Side-chain changes in a minibinder against a Patella caerulea ubiquitin-like domain

The starting design was an 84-residue minibinder that sat with several loops and adjoining strands against a ubiquitin-like domain-containing protein from Patella caerulea. All complexes described here were modeled, so both the structures and the binding outcomes are predictions, not measurements.

Target sequence, possibly one domain of the protein: MGYVEEKDMINLTILYDEINIRVSRNQTIREVEAIIQEEYRRRYHISDVDDYIYNIYSKKQNRRIYDSFNNNNKDLPLSFYGIENGDEVEWWSH

Starting design: SNKNVDLAKLPNDPNDPGVIVLRIKISKLILDATVVEILDDGKAAILRMVKSGKEYILERKGDKLFLRDKAEPDKTKTSEVVLV

Predicted complex (target, then binder):
Amino acid sequence: MGYVEEKDMINLTILYDEINIRVSRNQTIREVEAIIQEEYRRRYHISDVDDYIYNIYSKKQNRRIYDSFNNNNKDLPLSFYGIENGDEVEWWSH
Amino acid sequence: SNKNVDLAKLPNDPNDPGVIVLRIKISKLILDATVVEILDDGKAAILRMVKSGKEYILERKGDKLFLRDKAEPDKTKTSEVVLV
């Protein structure tokens, strides 16, 4: 466990698969994506999810906040993309 | 739908007519795969995922299709999928 303060922790819901995770707002898209991918591997017994997540839609912001053509830096933190505690996102390959 | 899919009759890739390409849906994930080999008189197929190159077994069980990692020794670790 790294240096993670409780004030930075958020609850994030990945829509349609009911994946509920507790992560730091300071974790990067890449780090959170790895957590989500591991949950898909556990649920569906497939390892190919590593290559397919290109888009994040925020329900609260009502827009696509990350995609492969715009604003696509996976090494920036969730807070850069405006993701906050209690947010619900669609996090999918297309 | 998956009903009565005959894996031996899937359409070829128009850019490579010797290659059958499938689009497989599991939850919100869409996986693209080529068919390596048809098995069990069309009831199963070895697939190679386009992006990873990893091989899977697609199996017909009744009117449903199931996907499992070819390298996984526990054959009960499967997921139901749909061709799209």

Binder residues I26, L29 and L31 lay against a largely hydrophobic patch formed by target Y40, Y44, I46, V49 and Y52, while binder S27 hydrogen-bonded to target D17. Binder S52, K54 and Y56 made polar contacts with the target loop carrying S47 and D48, and binder K77 and S79 met target H45 and Y44, respectively. Each step changed the best design so far, called the parent, and was compared with it.

The first step evaluated K54S, and the predicted verdict was neutral. In binder strand 4, the lysine had rested on target S47 and hydrogen-bonded to it. The shorter serine only grazed target D48, and binder Y56 stopped packing against that aspartate. The lysine's contacts therefore appeared to contribute little, and the starting design remained the parent.

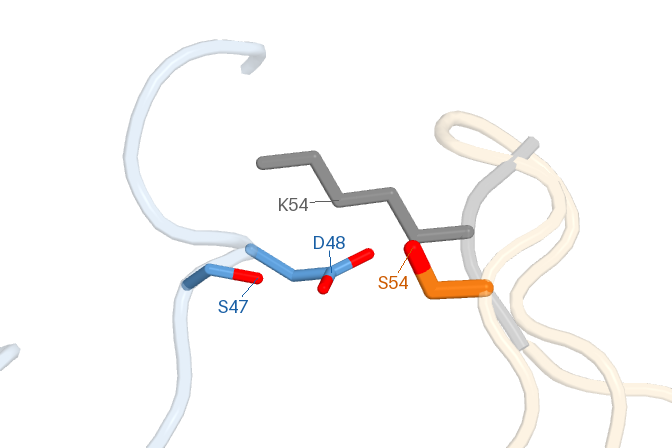
Close-up of K54S near target S47 and D48, with the old side chain in gray, the new one in orange and target residues in blue. In every panel, a dashed line is a polar contact in that particular model; the text goes by what most predictions agree on, which may be fewer bonds.

I30M was predicted to leave binding essentially unchanged. The isoleucine, in binder strand 2, had leaned on H94 at the end of the target chain, whereas the methionine made a backbone hydrogen bond to target S93. Exchanging one contact with the target's tail for another brought no evident advantage, so I30 stayed.

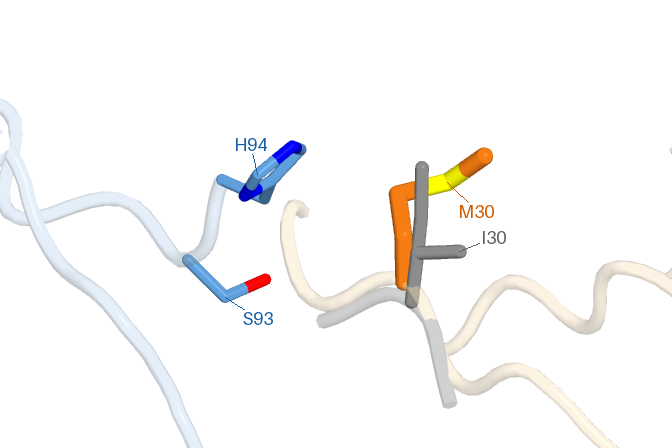
Close-up of I30M with target S93 and H94.

For K28A+K51W, the modeling indicated a probable gain in affinity. Both positions lie in binder loops. K28 had packed against target Y16, while the alanine only brushed target Y16 and W92. K51 had contacted target D51 and Y52 and hydrogen-bonded to the D51 backbone, and the tryptophan instead lay against target Y52 and I53. Nearby, binder S52 gained packing with target D48 and D51, and binder K54 with target D48. Binder M49 left target D48, and binder K54 and Y56 each lost a hydrogen bond to target S47.

A broad indole ring suits aromatic and aliphatic neighbors, which may explain the gain, but neither change was tested alone. Both were carried into the new parent.

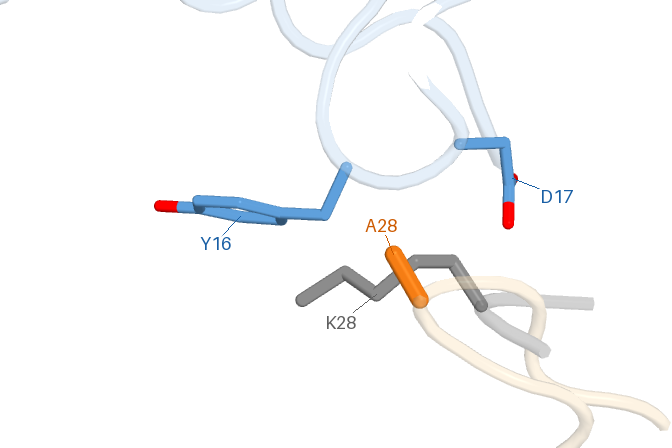
Close-up of K28A with target Y16 and D17.

L29P+K54R was evaluated next, and the computed verdict was a large loss. In the parent, binder loop residue L29 had nestled against target Y40, Y44 and W92, and binder K54 had rested on target D48. The variant could not be placed reliably on the target. Proline both shrinks the hydrophobic side chain and restricts the backbone, making it a likelier cause than the conservative arginine, although this step did not separate them. Neither was kept.

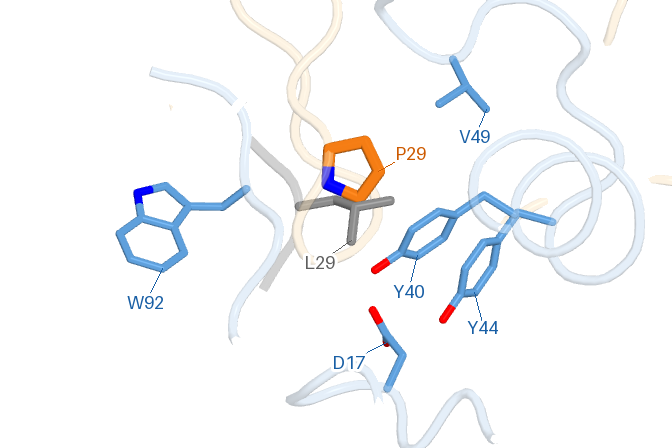
Close-up of L29P with target D17, Y40, Y44, V49 and W92.

L31Y was predicted to weaken binding severely. The leucine in binder strand 2 had fitted among target I46, Y52 and W92, and with tyrosine there no dependable binding mode emerged. The site may have lacked room for a longer, rigid ring, or a partner for its hydroxyl group. The parent kept L31.

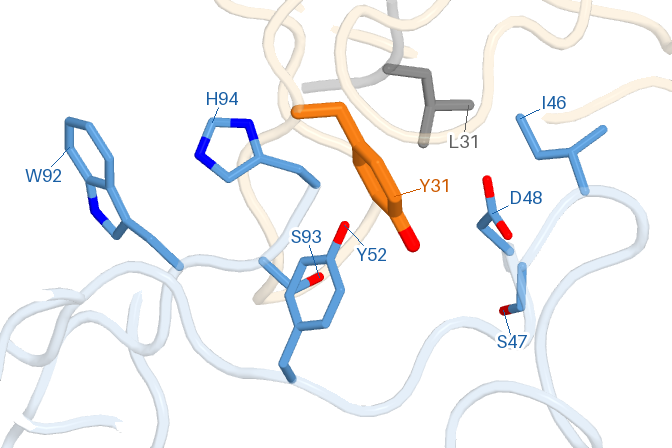
Close-up of L31Y with target I46, S47, D48, Y52, W92, S93 and H94.

For K77I, the computed result pointed to a large loss in affinity. The lysine had lain against target H45 from a binder loop, and the isoleucine variant had no well-defined position on the target. A flexible, charged side chain may suit this site better than a branched hydrophobic one, but the H45 contact alone did not explain so large an effect. The change was dropped.

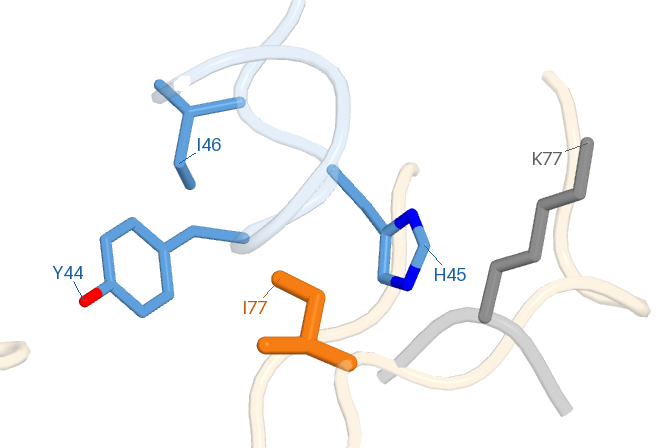
Close-up of K77I, with the variant laid onto the earlier design's pose, showing target Y44, H45 and I46.

Evaluation of Y56S+T78E returned a predicted loss. From binder strand 4, Y56 had packed against target I46 and D48 and hydrogen-bonded to both D48 and the target backbone at S47. Serine kept no stable contact, and binder K54 also came away from target D48. At binder loop position 78, threonine had skimmed target H45, and glutamate only skimmed target Y44 and H45. Removal of the tyrosine was the more plausible cause, though the glutamate could have contributed. The parent was retained.

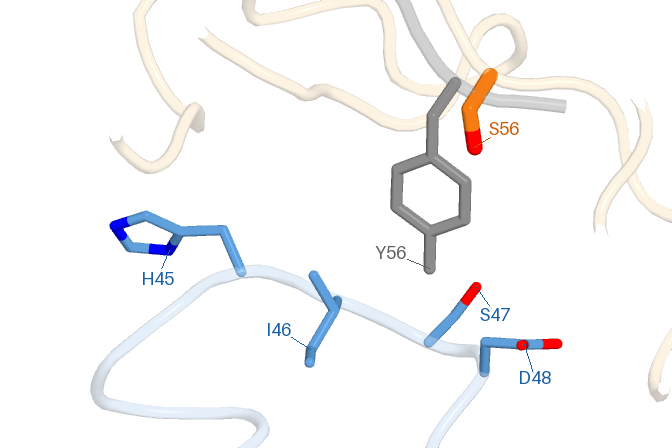
Close-up of Y56S with target H45, I46, S47 and D48.

Y56R was expected, from the modeling, to weaken binding greatly. Arginine might in principle pair with target D48, yet the variant yielded no credible complex. This suggested that a complementary charge could not replace the tyrosine's combination of ring packing and hydrogen bonding along target residues 46 to 48. Binder Y56 stayed.

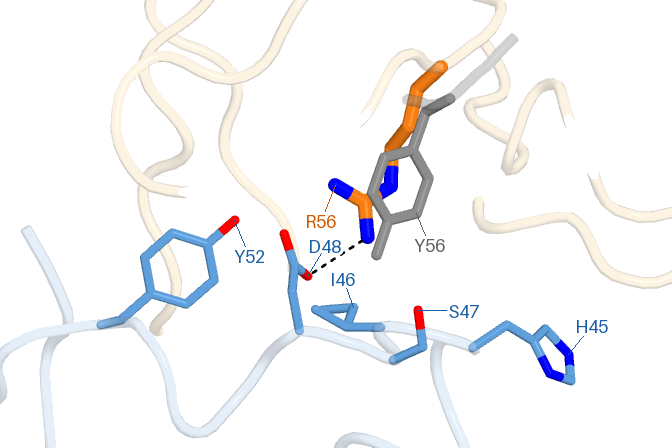
Close-up of Y56R with target H45, I46, S47, D48 and Y52.

For D69N, the prediction was a probable loss in affinity. The aspartate in binder strand 5 had hydrogen-bonded to target S47, and the asparagine did too. The differences lay elsewhere: binder S52 lost its packing with target D51, and binder S79 lost its hydrogen bond to the backbone of target Y44. Removing the negative charge may have shifted how the binder sat, and the change was not adopted.

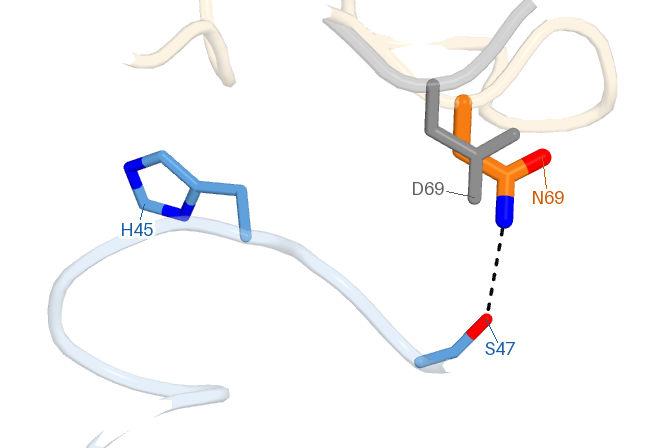
Close-up of D69N with target H45 and S47.

The next step assessed L29G+T78A, with a large predicted loss as the verdict. Binder L29 had engaged target Y40, Y44 and W92, whereas binder T78 had hardly reached target H45. The variant found no reliable placement. Glycine removes the hydrophobic side chain and loosens the backbone, so position 29 was the stronger suspect, although the pair alone could not establish this. Both changes were discarded.

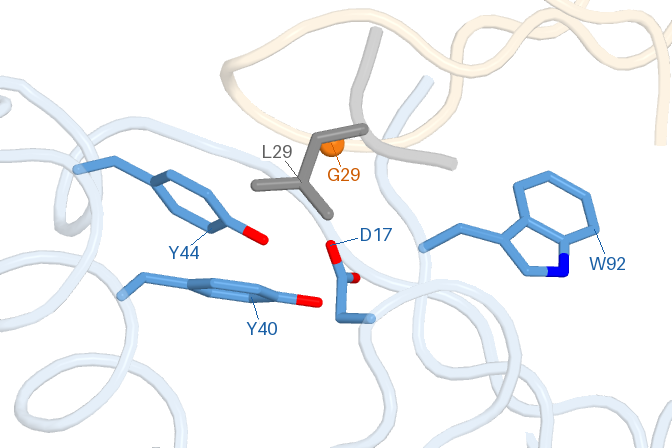
Close-up of L29G with target D17, Y40, Y44 and W92.

R23E+K77I was predicted to weaken binding sharply. R23, in binder strand 1, had made no persistent target contact in this parent, while binder K77 had lain on target H45. Again the complex could not be modeled with confidence. Because K77I had done the same alone, the effect of reversing the charge at position 23 remained unknown. The parent stood.

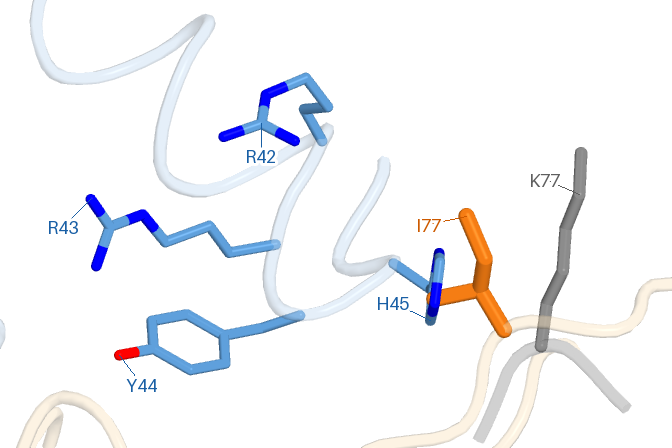
Close-up of K77I, with the variant laid onto the earlier design's pose, showing target R42, R43, Y44 and H45.

For N4E, the modeling pointed to a probable gain in affinity. Position 4 lies in a loop near the binder's amino terminus, and neither asparagine nor glutamate held a lasting contact with the target, so the contacts did not explain the result. An effect on the binder's own fold or overall charge was possible. N4E joined K28A and K51W in the parent.

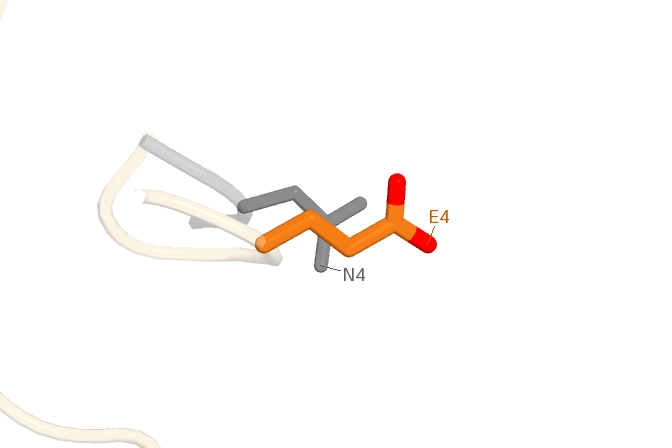
Close-up of N4E, with no target residue near enough to be drawn.

K54P was then assessed, and the computed verdict was a large loss. The lysine had rested against target D48, and the proline variant gave no trustworthy pose. Since serine had been tolerated here in the starting design, the cause probably lay in the backbone. Proline lacks an amide hydrogen and fits poorly in strands, so it may have distorted binder strand 4, which also carries Y56. K54 was kept.

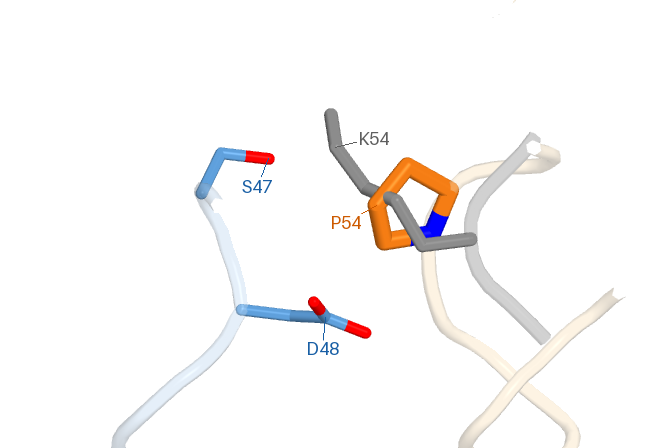
Close-up of K54P with target S47 and D48.

I26K was predicted to strengthen binding. The isoleucine had packed from its binder loop against target Y44 and I46, whereas the lysine formed a backbone-to-backbone hydrogen bond with target D17. Binder I24 took over the packing on target Y44 and I46, binder A28 gained a backbone hydrogen bond to target D17, and binder D69 lost its bond to target S47. The loop seemed to have resettled against the target while the hydrophobic patch stayed covered. This variant became the parent.

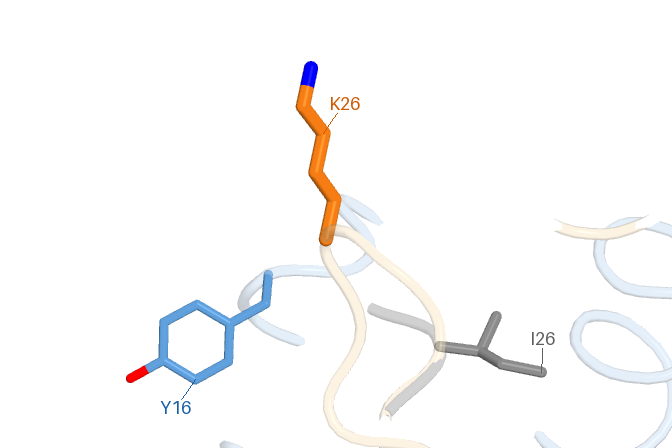
Close-up of I26K, with the old binder laid onto the new pose, showing target Y16.

For L29G alone, the computed reading was a large loss in affinity. In this parent the leucine had sat among target Y40, I46, V49 and Y52, and without it no convincing complex formed in the model. Glycine was thus damaging even without T78A. Together with the proline variant, this supported a role for binder L29 as a hydrophobic anchor, and it was retained.

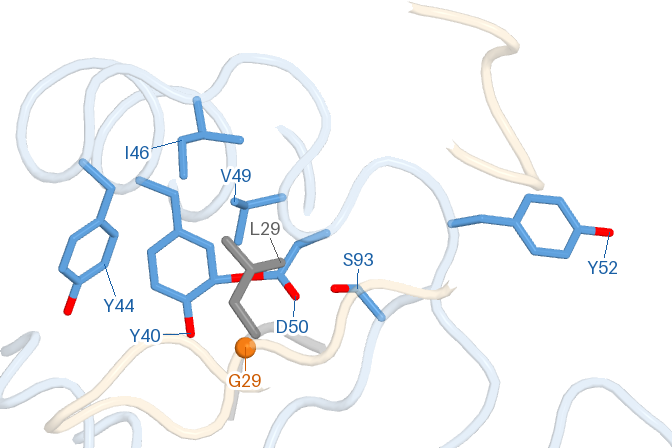
Close-up of L29G with target Y40, Y44, I46, V49, D50, Y52 and S93.

Assessment of Y56M gave a predicted loss. Methionine made only glancing contact with target I46 and lacked the tyrosine's hydrogen bonds to target S47 and D48. Binder D69 regained its bond to target S47, but binder A28 lost its backbone bonds to target D17 and S93, and binder L29 came off target I46. Hydrophobic character alone appeared insufficient at position 56, where the serine and arginine variants had also fallen short. The tyrosine stayed.

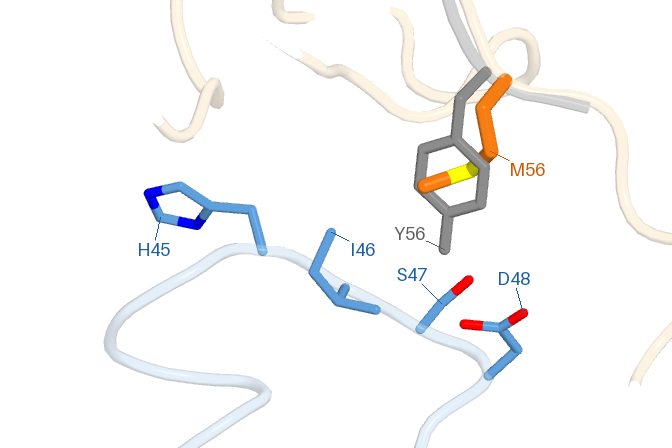
Close-up of Y56M with target H45, I46, S47 and D48.

K26A was predicted to leave binding about the same. The backbone hydrogen bond from binder K26 to target D17 gave way to faint contacts with target Y16, D17 and Y44. Neither that bond nor the positive charge therefore seemed essential, and the earlier benefit of I26K may have come mainly from removing the isoleucine. The parent kept K26.

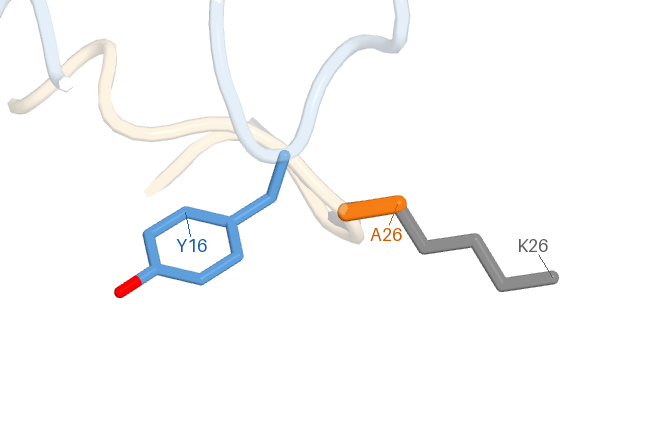
Close-up of K26A with target Y16.

For A28D, the modeling indicated a large loss in affinity. The alanine had packed against target W92 while its backbone hydrogen-bonded to target D17 and S93. Aspartate lay against target Y16 instead, binder K26 lost its backbone bond to target D17, and binder I30 separated from target W92. A carboxylate near target D17 may have been repelled, displacing the loop, which would fit the tolerance of both lysine and alanine here. The change was rejected.

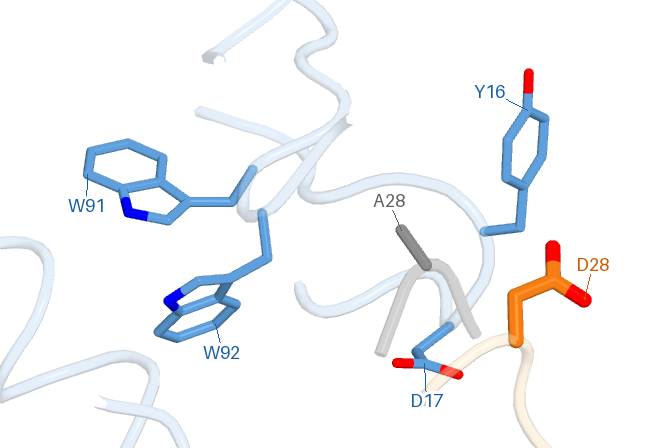
Close-up of A28D with target Y16, D17, W91 and W92.

The best design overall carried N4E+I26K+K28A+K51W. It was predicted to bind far better than the starting design, and its interface was modeled with confidence.

Final design: SNKEVDLAKLPNDPNDPGVIVLRIKKSALILDATVVEILDDGKAAILRMVWSGKEYILERKGDKLFLRDKAEPDKTKTSEVVLV

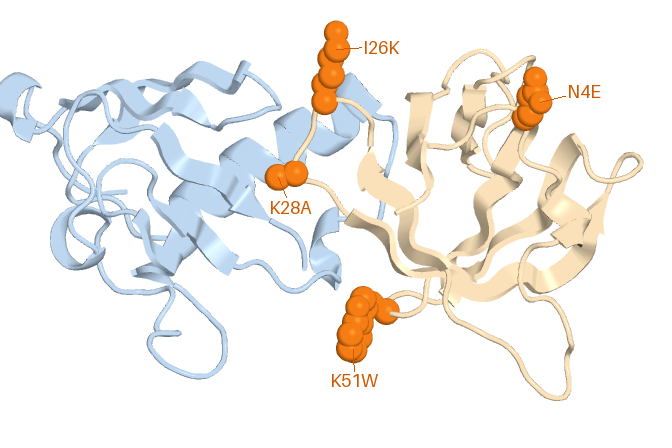
The whole final complex, with the target in pale blue, the binder in pale orange and the side chains that differ from the start as orange spheres.

The predictions favored a binder that covered the target's hydrophobic patch with aliphatic side chains: L29 against target Y40, I46, V49 and Y52, L31 against target I46 and Y52, and I24 against target Y44 and I46. They favored tyrosine at binder position 56, combining packing and hydrogen bonds along target residues 46 to 48, as well as lysine at 77 beside target H45 and aspartate over asparagine at 69. Alanine at binder position 28, close to target D17, W92 and S93, and tryptophan at 51, on target Y52 and I53, were favored as a pair. Lysine or alanine suited binder position 26, and glutamate was preferred at 4 for reasons the contacts did not reveal. Binder positions 30 and 54 tolerated methionine and serine, respectively, in the starting design.

The binder changes to avoid, according to the predictions, were glycine and probably proline at 29, tyrosine at 31, a negative charge at 28, proline in the strand at 54, isoleucine at 77, and any of the tested replacements for the tyrosine at 56.